# Mutating a nanobody against primosomal replication protein N

The target was primosomal replication protein N from Idiomarinaceae.

Target sequence: MFTSISDSLAKTEAVFERLRERAEQRPPELRREWFDQALFKTRSNQVSAYLDEAEANARRLAELPPDSPVFSLMNDIVQEQLTALVQALYRG

Starting nanobody: QVQLVETGGGLVQPGGSLRLSCAASGFIFSNSDLGWARQVPGKGLEWVSYINSEGDTKYQSSVKGRFTISRDNAKSTVYLQMNSLKPEDTAVYYCARILYSINDGELEYRFAYWGQGTQVTVSS

Backbone model:
């Protein structure tokens, strides 16, 4: 399954490319409470910095075996980060 | 820790009204999308209504005009006002948060973090 990991990384990158395109088309009204420190390590006034952190975690998740002990924890983190970003980018 | 707690169910006669409440904690409520679903006896879960962070609402066709979803961000609470209730509205009603994930290169959403639900029974 070598191509499945490479395919997963490419699919992850494609999602974040679309999110970055959305951010450029309609820069979000950033509310710092949406990106609190329990969820994100980043502190920035730029949504791109939060997208960078979320993509890094999503790429790590794509490389993890699904039965890895840390998979569910990383998946939860990525899901929450992605939810915060989608809500910020697609509302308004 | 995310929690959603549904209350306000009960037994009512056809044509009656109930208001359900959903108290939320453990997440940033004001920027979250929330909704109601119901488990009808002998059938699966079905979507009822949802409300986004901006207050925009959507309803299943069978409840549109009879049910009203609303939110109070100060109380971290979602409501479902149910009027003109029918026996087919009998169900356990669940409040849910909407989450997003990547599945095979696409963004997908789902209703998540169901509570215990609250029973609504419409019977004479």

All structures and binding effects described here were predicted by computation, not measured.

## Round 1: Y100→N and R110→L

In the binder's CDR3 (numbered sequentially along the chain), Y100 lay against target T83 and V86, its backbone hydrogen-bonded to T83, while R110 hydrogen-bonded to target Q79. Replacing both brought a large predicted loss. The variant could not be placed reliably. Losing the aromatic ring may have mattered, though either mutation could have been responsible.

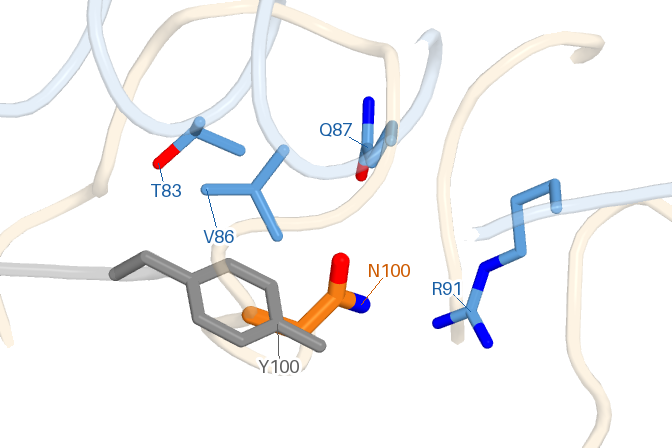
Y100→N overlaid on the earlier pose, with the old side chain gray, the new one orange, and target T83, V86, Q87 and R91 blue. Throughout, dashed lines are the polar contacts of just the one model drawn; the text counts only contacts that most of the models share.

## Round 2: S53→Y and E106→I

S53 in CDR2 grazed target R91, and E106 in CDR3 formed a salt bridge with target R18. By the model, the variant was less likely to bind than the start. No dependable pose emerged; crowding by tyrosine and the missing negative charge were both plausible causes.

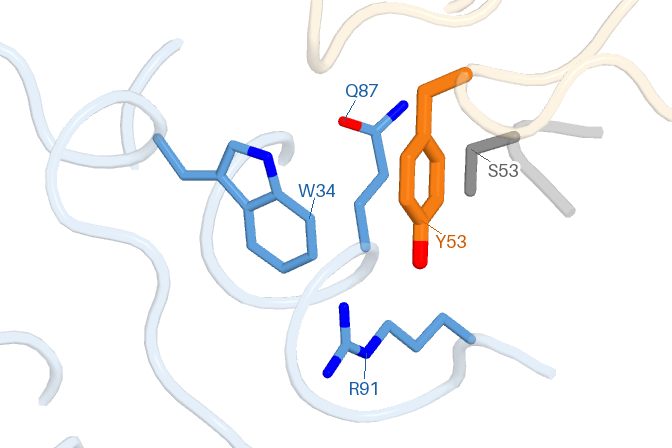
S53→Y beside target W34, Q87 and R91.

## Round 3: L107→K and R110→Y

In CDR3, L107 nestled against target V15, L82 and V86, and R110 hydrogen-bonded to target Q79. The pair gave a predicted loss, leaving the start in place. The binding arrangement was uncertain, but a charged lysine probably suited that hydrophobic patch poorly.

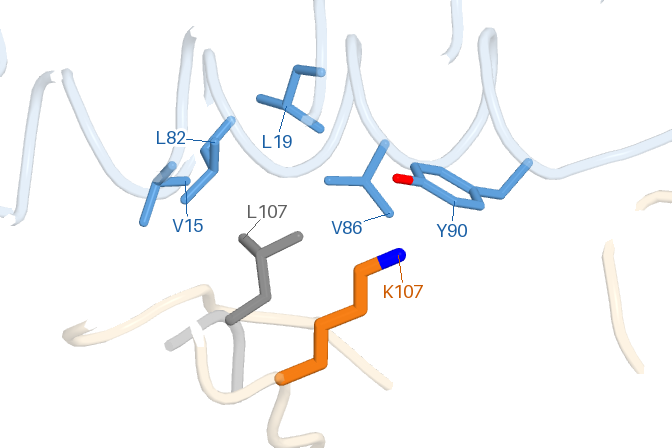
L107→K overlaid on the earlier pose, near target V15, L82 and V86.

## Round 4: N31→R and D33→I

In CDR1, N31 rested on target W34 and hydrogen-bonded through its backbone to target Q87, which D33 only brushed. This variant was more likely to bind, by the model, and became the best design so far.

Binder R31 kept the Q87 bond, hydrogen-bonded to the W34 backbone and reached target L39. I33 packed against target T83 and Q87, and binder S53 gained hydrogen bonds to Q87. Isoleucine may have covered the helix better than a charged aspartate, although neither mutation was tested alone.

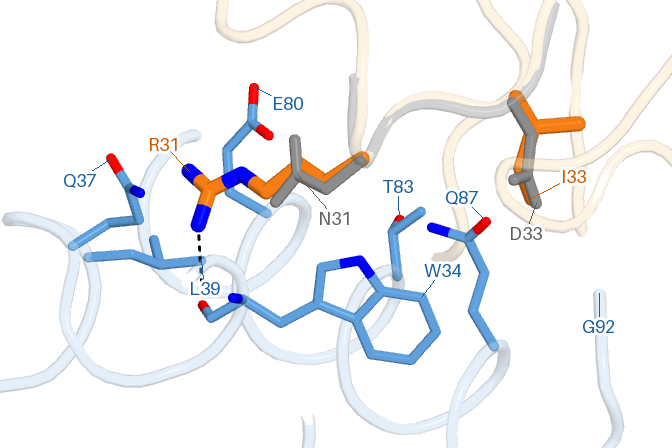
N31→R and D33→I near target W34, L39, T83 and Q87, with the old binder overlaid on the new pose.

## Round 5: R31→S and R110→S

Binder R31 contacted target W34, L39 and Q87, while R110 now only skimmed target Q79. Shortening both produced a predicted loss. S31 scarcely reached target E33 and Q87, and S110 made no lasting contact, suggesting that serine was too short to engage these surfaces.

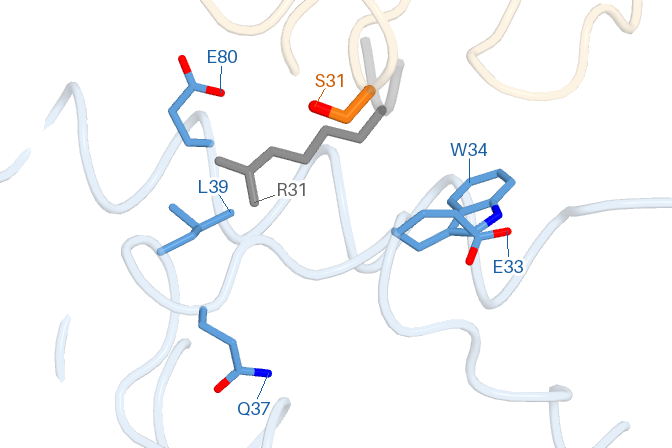
R31→S near target E33, W34 and L39.

## Round 6: E106→Q and R110→T

Binder E106 paired with target R18, and R110 lightly touched target Q79. The model rated the variant less likely to bind than the round 4 design. Q106 merely grazed target V15 and R18, while T110 stayed marginal at Q79. A neutral amide cannot form a salt bridge, which may have contributed.

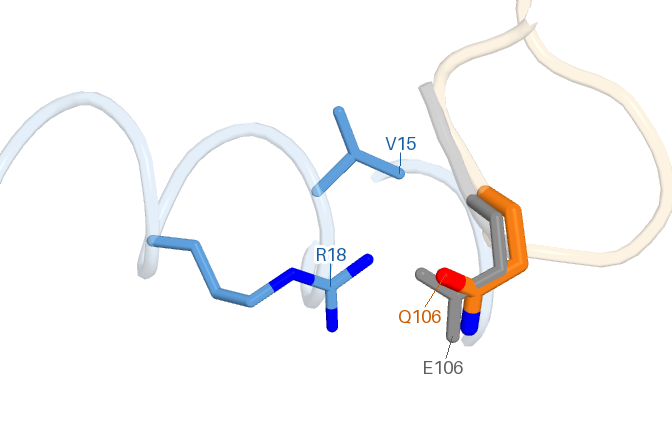
E106→Q beside target V15 and R18.

## Round 7: R31→N and Y109→L

Binder R31, which contacted target W34, L39 and Q87, reverted to asparagine; Y109 in CDR3 had no stable target partner. The result was a large predicted gain, and both mutations were carried forward.

N31 lay against W34 and hydrogen-bonded to target R91 and the backbone of target A84. Binder E54 gained a salt bridge with R91, and I28 met target D36. The compact amide perhaps let CDR1 and CDR2 settle more snugly. L109 made no persistent contact but could have helped by shaping CDR3.

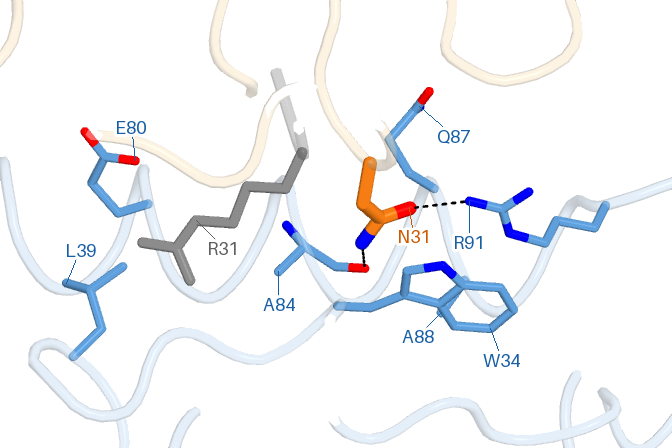
R31→N among target W34, A84, Q87 and R91.

## Round 8: I98→L and E108→R

In CDR3, I98 brushed target T83, and E108 had no regular contact with the target. With a predicted gain, this variant became the best design so far. L98 still only brushed T83, and R108 found no partner. Binder I102 picked up target T12 while R110 lost packing against Q79, but the contacts did not clearly explain the outcome.

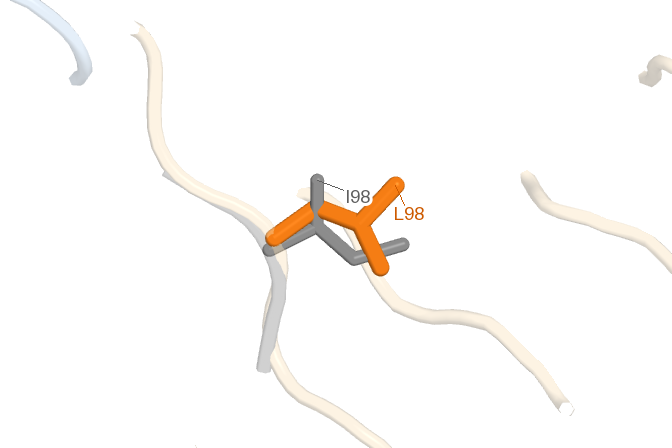
I98→L, with no target residue close enough to draw.

## Round 9: N31→R and S53→T

Binder N31 engaged target W34, A84 and R91, and S53 hydrogen-bonded to target Q87. Changing both made the design far less likely to bind, by the model. R31 contacted target E33 and Q87 instead, T53 lost its position's hydrogen bonds, and binder I28, S30 and I33 also shed contacts. The two loops apparently had little tolerance for this added bulk.

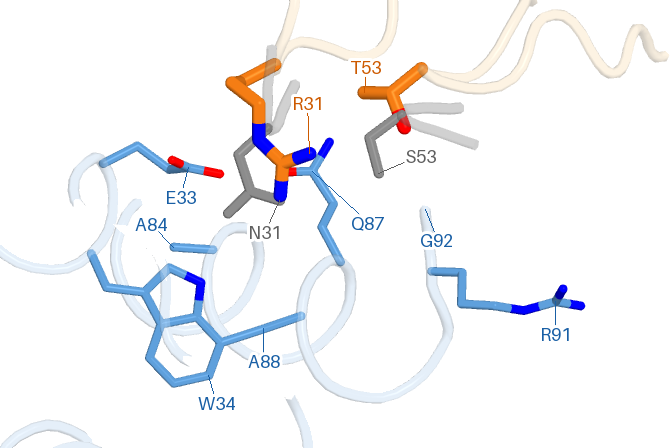
N31→R and S53→T near target E33, W34, Q87 and R91.

## Round 10: N31→K and S53→T

Lysine replaced N31 beside target W34, A84 and R91, and threonine again replaced S53, the partner of target Q87. A predicted loss followed. K31 made only a backbone hydrogen bond to Q87, and T53 hardly met the target. Lysine seemed less disruptive than arginine in this pairing, yet it did not reproduce asparagine's contacts.

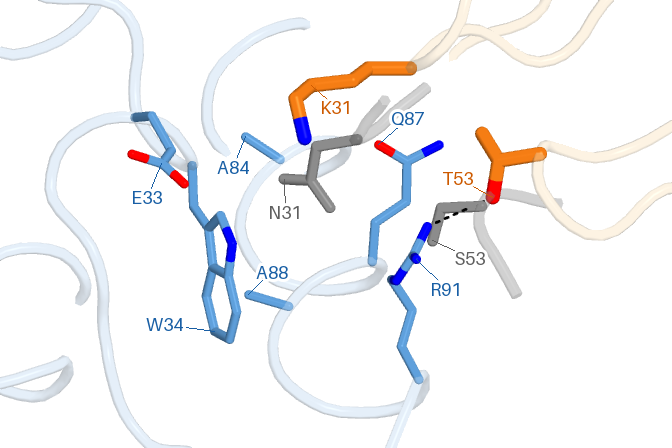
N31→K and S53→T near target W34, A84, Q87 and R91.

## Round 11: N31→K and N52→D

Binder N31 linked target W34, A84 and R91, whereas N52 in CDR2 just grazed target Q87. By the model, this variant was less likely to bind. K31 shifted to target E33 and Q87, and D52 approached R91 without forming a salt bridge. With S53 intact, the lost N31 contacts were a likely cause, though D52 could have contributed.

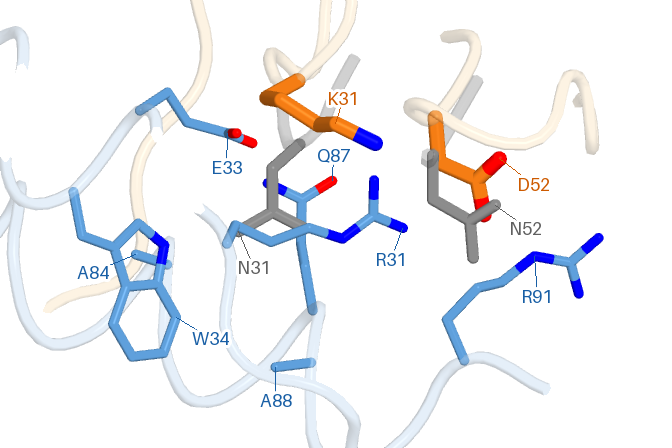
N31→K and N52→D near target E33, W34, Q87 and R91.

## Round 12: N31→R and I33→D

Binder N31 sat against target W34, A84 and R91, and I33 covered target T83 and Q87. The outcome was a predicted loss. R31 contacted W34 and Q87, and D33 formed a salt bridge with R91, but binder I28, S30 and S53 lost contacts. The new charge pair apparently could not repay the packing and hydrogen bonds given up.

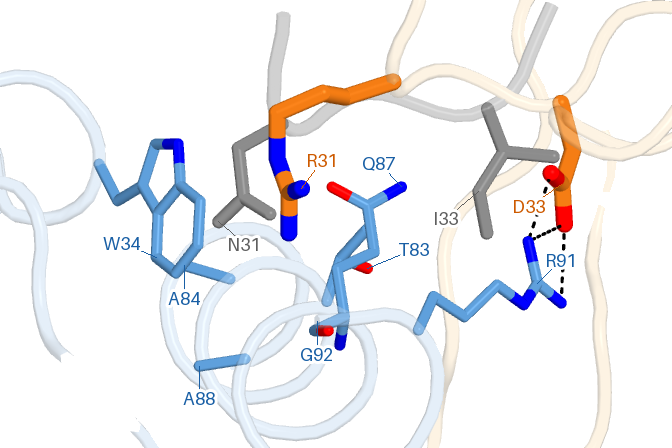
N31→R and I33→D near target W34, T83, Q87 and R91.

## Round 13: S101→Y and Y113→L

In CDR3, S101 leaned on target Q79, and Y113 hydrogen-bonded to target E80. The model found the variant about as likely to bind, so the round 8 design stayed. Y101 still touched Q79, while L113 lost contact with the target. This suggested room for a ring at 101 and a dispensable bond at 113, unless opposing effects cancelled.

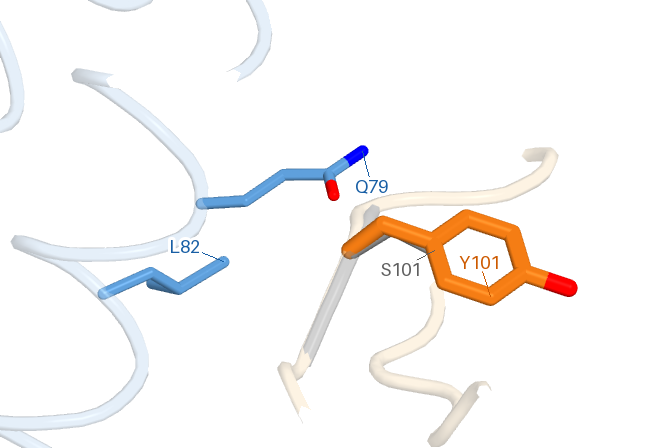
S101→Y beside target Q79 and L82.

## Round 14: E54→Q and L107→H

Binder E54 formed a salt bridge with target R91, and L107 packed against target V15 and L82. Together the mutations caused a large predicted loss. Q54 stayed against R91 and hydrogen-bonded to the target's G92 backbone, but the salt bridge vanished, as did that between binder D104 and target K11. H107 made no lasting contact; like lysine earlier, it was probably too polar for the patch.

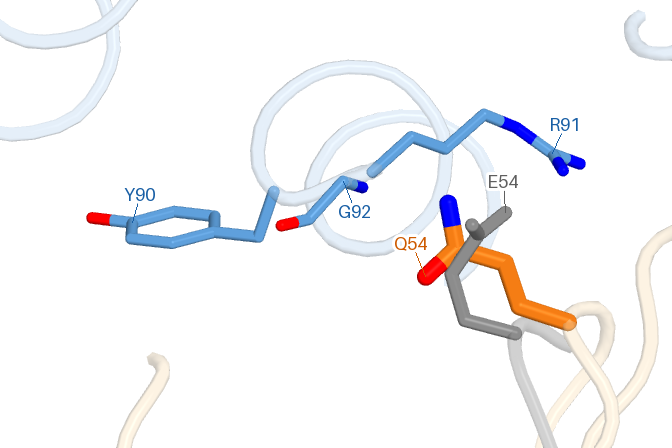
E54→Q beside target Y90, R91 and G92.

## Round 15: S53→T and L98→E

Binder S53 hydrogen-bonded to target Q87, and L98 lightly touched target T83. This variant was far less likely to bind, by the model. T53 again lacked the Q87 bonds, E98 found no partner, and binder N31 lost target W34 and A84. Threonine's extra methyl group or the new charge may have unsettled the loops.

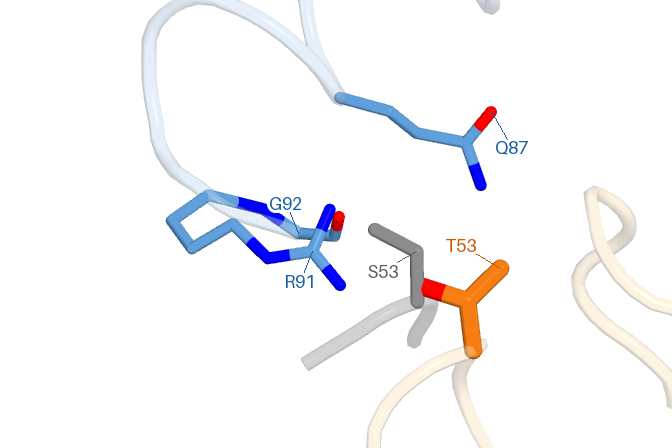
S53→T beside target Q87, R91 and G92.

## Round 16: L99→Q and Y100→N

Binder L99 spanned target Q79, E80 and T83, and Y100 continued along that helix over T83 and V86. The predicted loss was large. As in round 1, which also included Y100→N, no reliable pose was found. Polar amides were probably poor substitutes for these broad nonpolar surfaces.

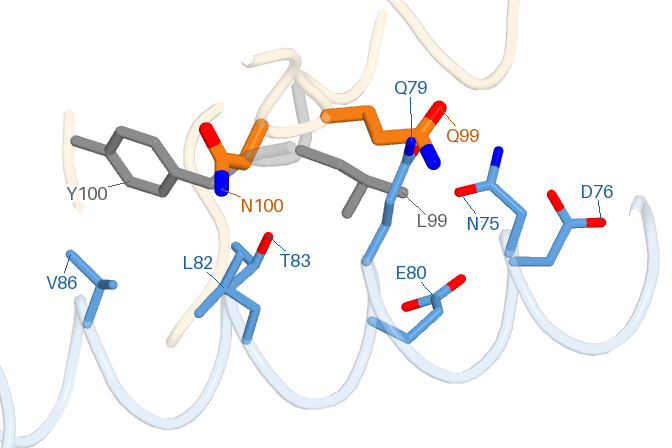
L99→Q and Y100→N overlaid on the earlier pose, near target Q79, E80, T83 and V86.

## Round 17: N31→K and S32→A

In CDR1, N31 contacted target W34, A84 and R91, while S32 skimmed target Q87. The pair brought a predicted loss. K31 hydrogen-bonded to the target's E33 backbone and, through its own backbone, to Q87; A32 had no stable contact. Binder I28, S30 and E54 lost contacts too, suggesting that N31 had helped position the surrounding residues.

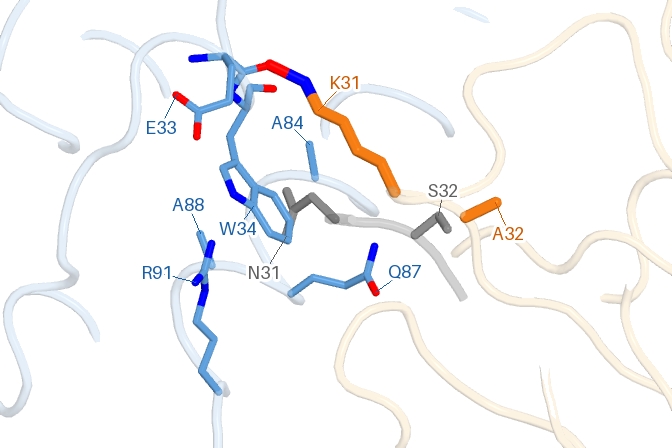
N31→K and S32→A near target E33, W34, Q87 and R91.

## The overall best design

The round 8 design, carrying D33→I, I98→L, E108→R and Y109→L, was the best overall. By the model, it was far more likely to bind than the start, and its interface was predicted with confidence.

Final sequence: QVQLVETGGGLVQPGGSLRLSCAASGFIFSNSILGWARQVPGKGLEWVSYINSEGDTKYQSSVKGRFTISRDNAKSTVYLQMNSLKPEDTAVYYCARLLYSINDGELRLRFAYWGQGTQVTVSS

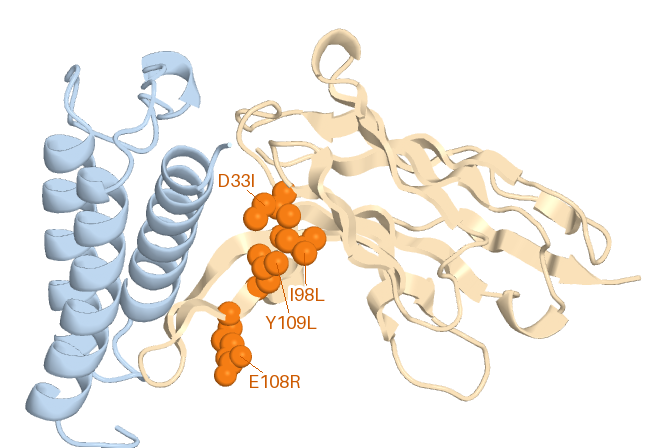
The final complex, with the target pale blue, the binder pale orange and side chains differing from the start as orange spheres.

## What this target wants from a binder

The predictions favored nonpolar and aromatic side chains against the target's helices: binder I33, L99 and Y100 around T83, and I102 and L107 on V15 and L82. They also favored compact hydrogen-bonding residues, with binder N31 beside target W34, A84 and R91, and S53 at Q87. Complementary charges completed the modelled interface, pairing binder E54, R97 and D104 with target R91, E80 and K11, respectively.

Mutations came in pairs, so individual preferences remained inferences, and R97, I102 and D104 were never varied. With that caution, the predictions favored avoiding polar replacements at 99, 100 and 107, anything bulkier than serine at 53, and removal of the negative charge at 54 or 106. Arginine at 31 accompanied an early predicted gain, but once N31 had bonded to A84 and R91, every variant with a long basic residue there brought a predicted loss.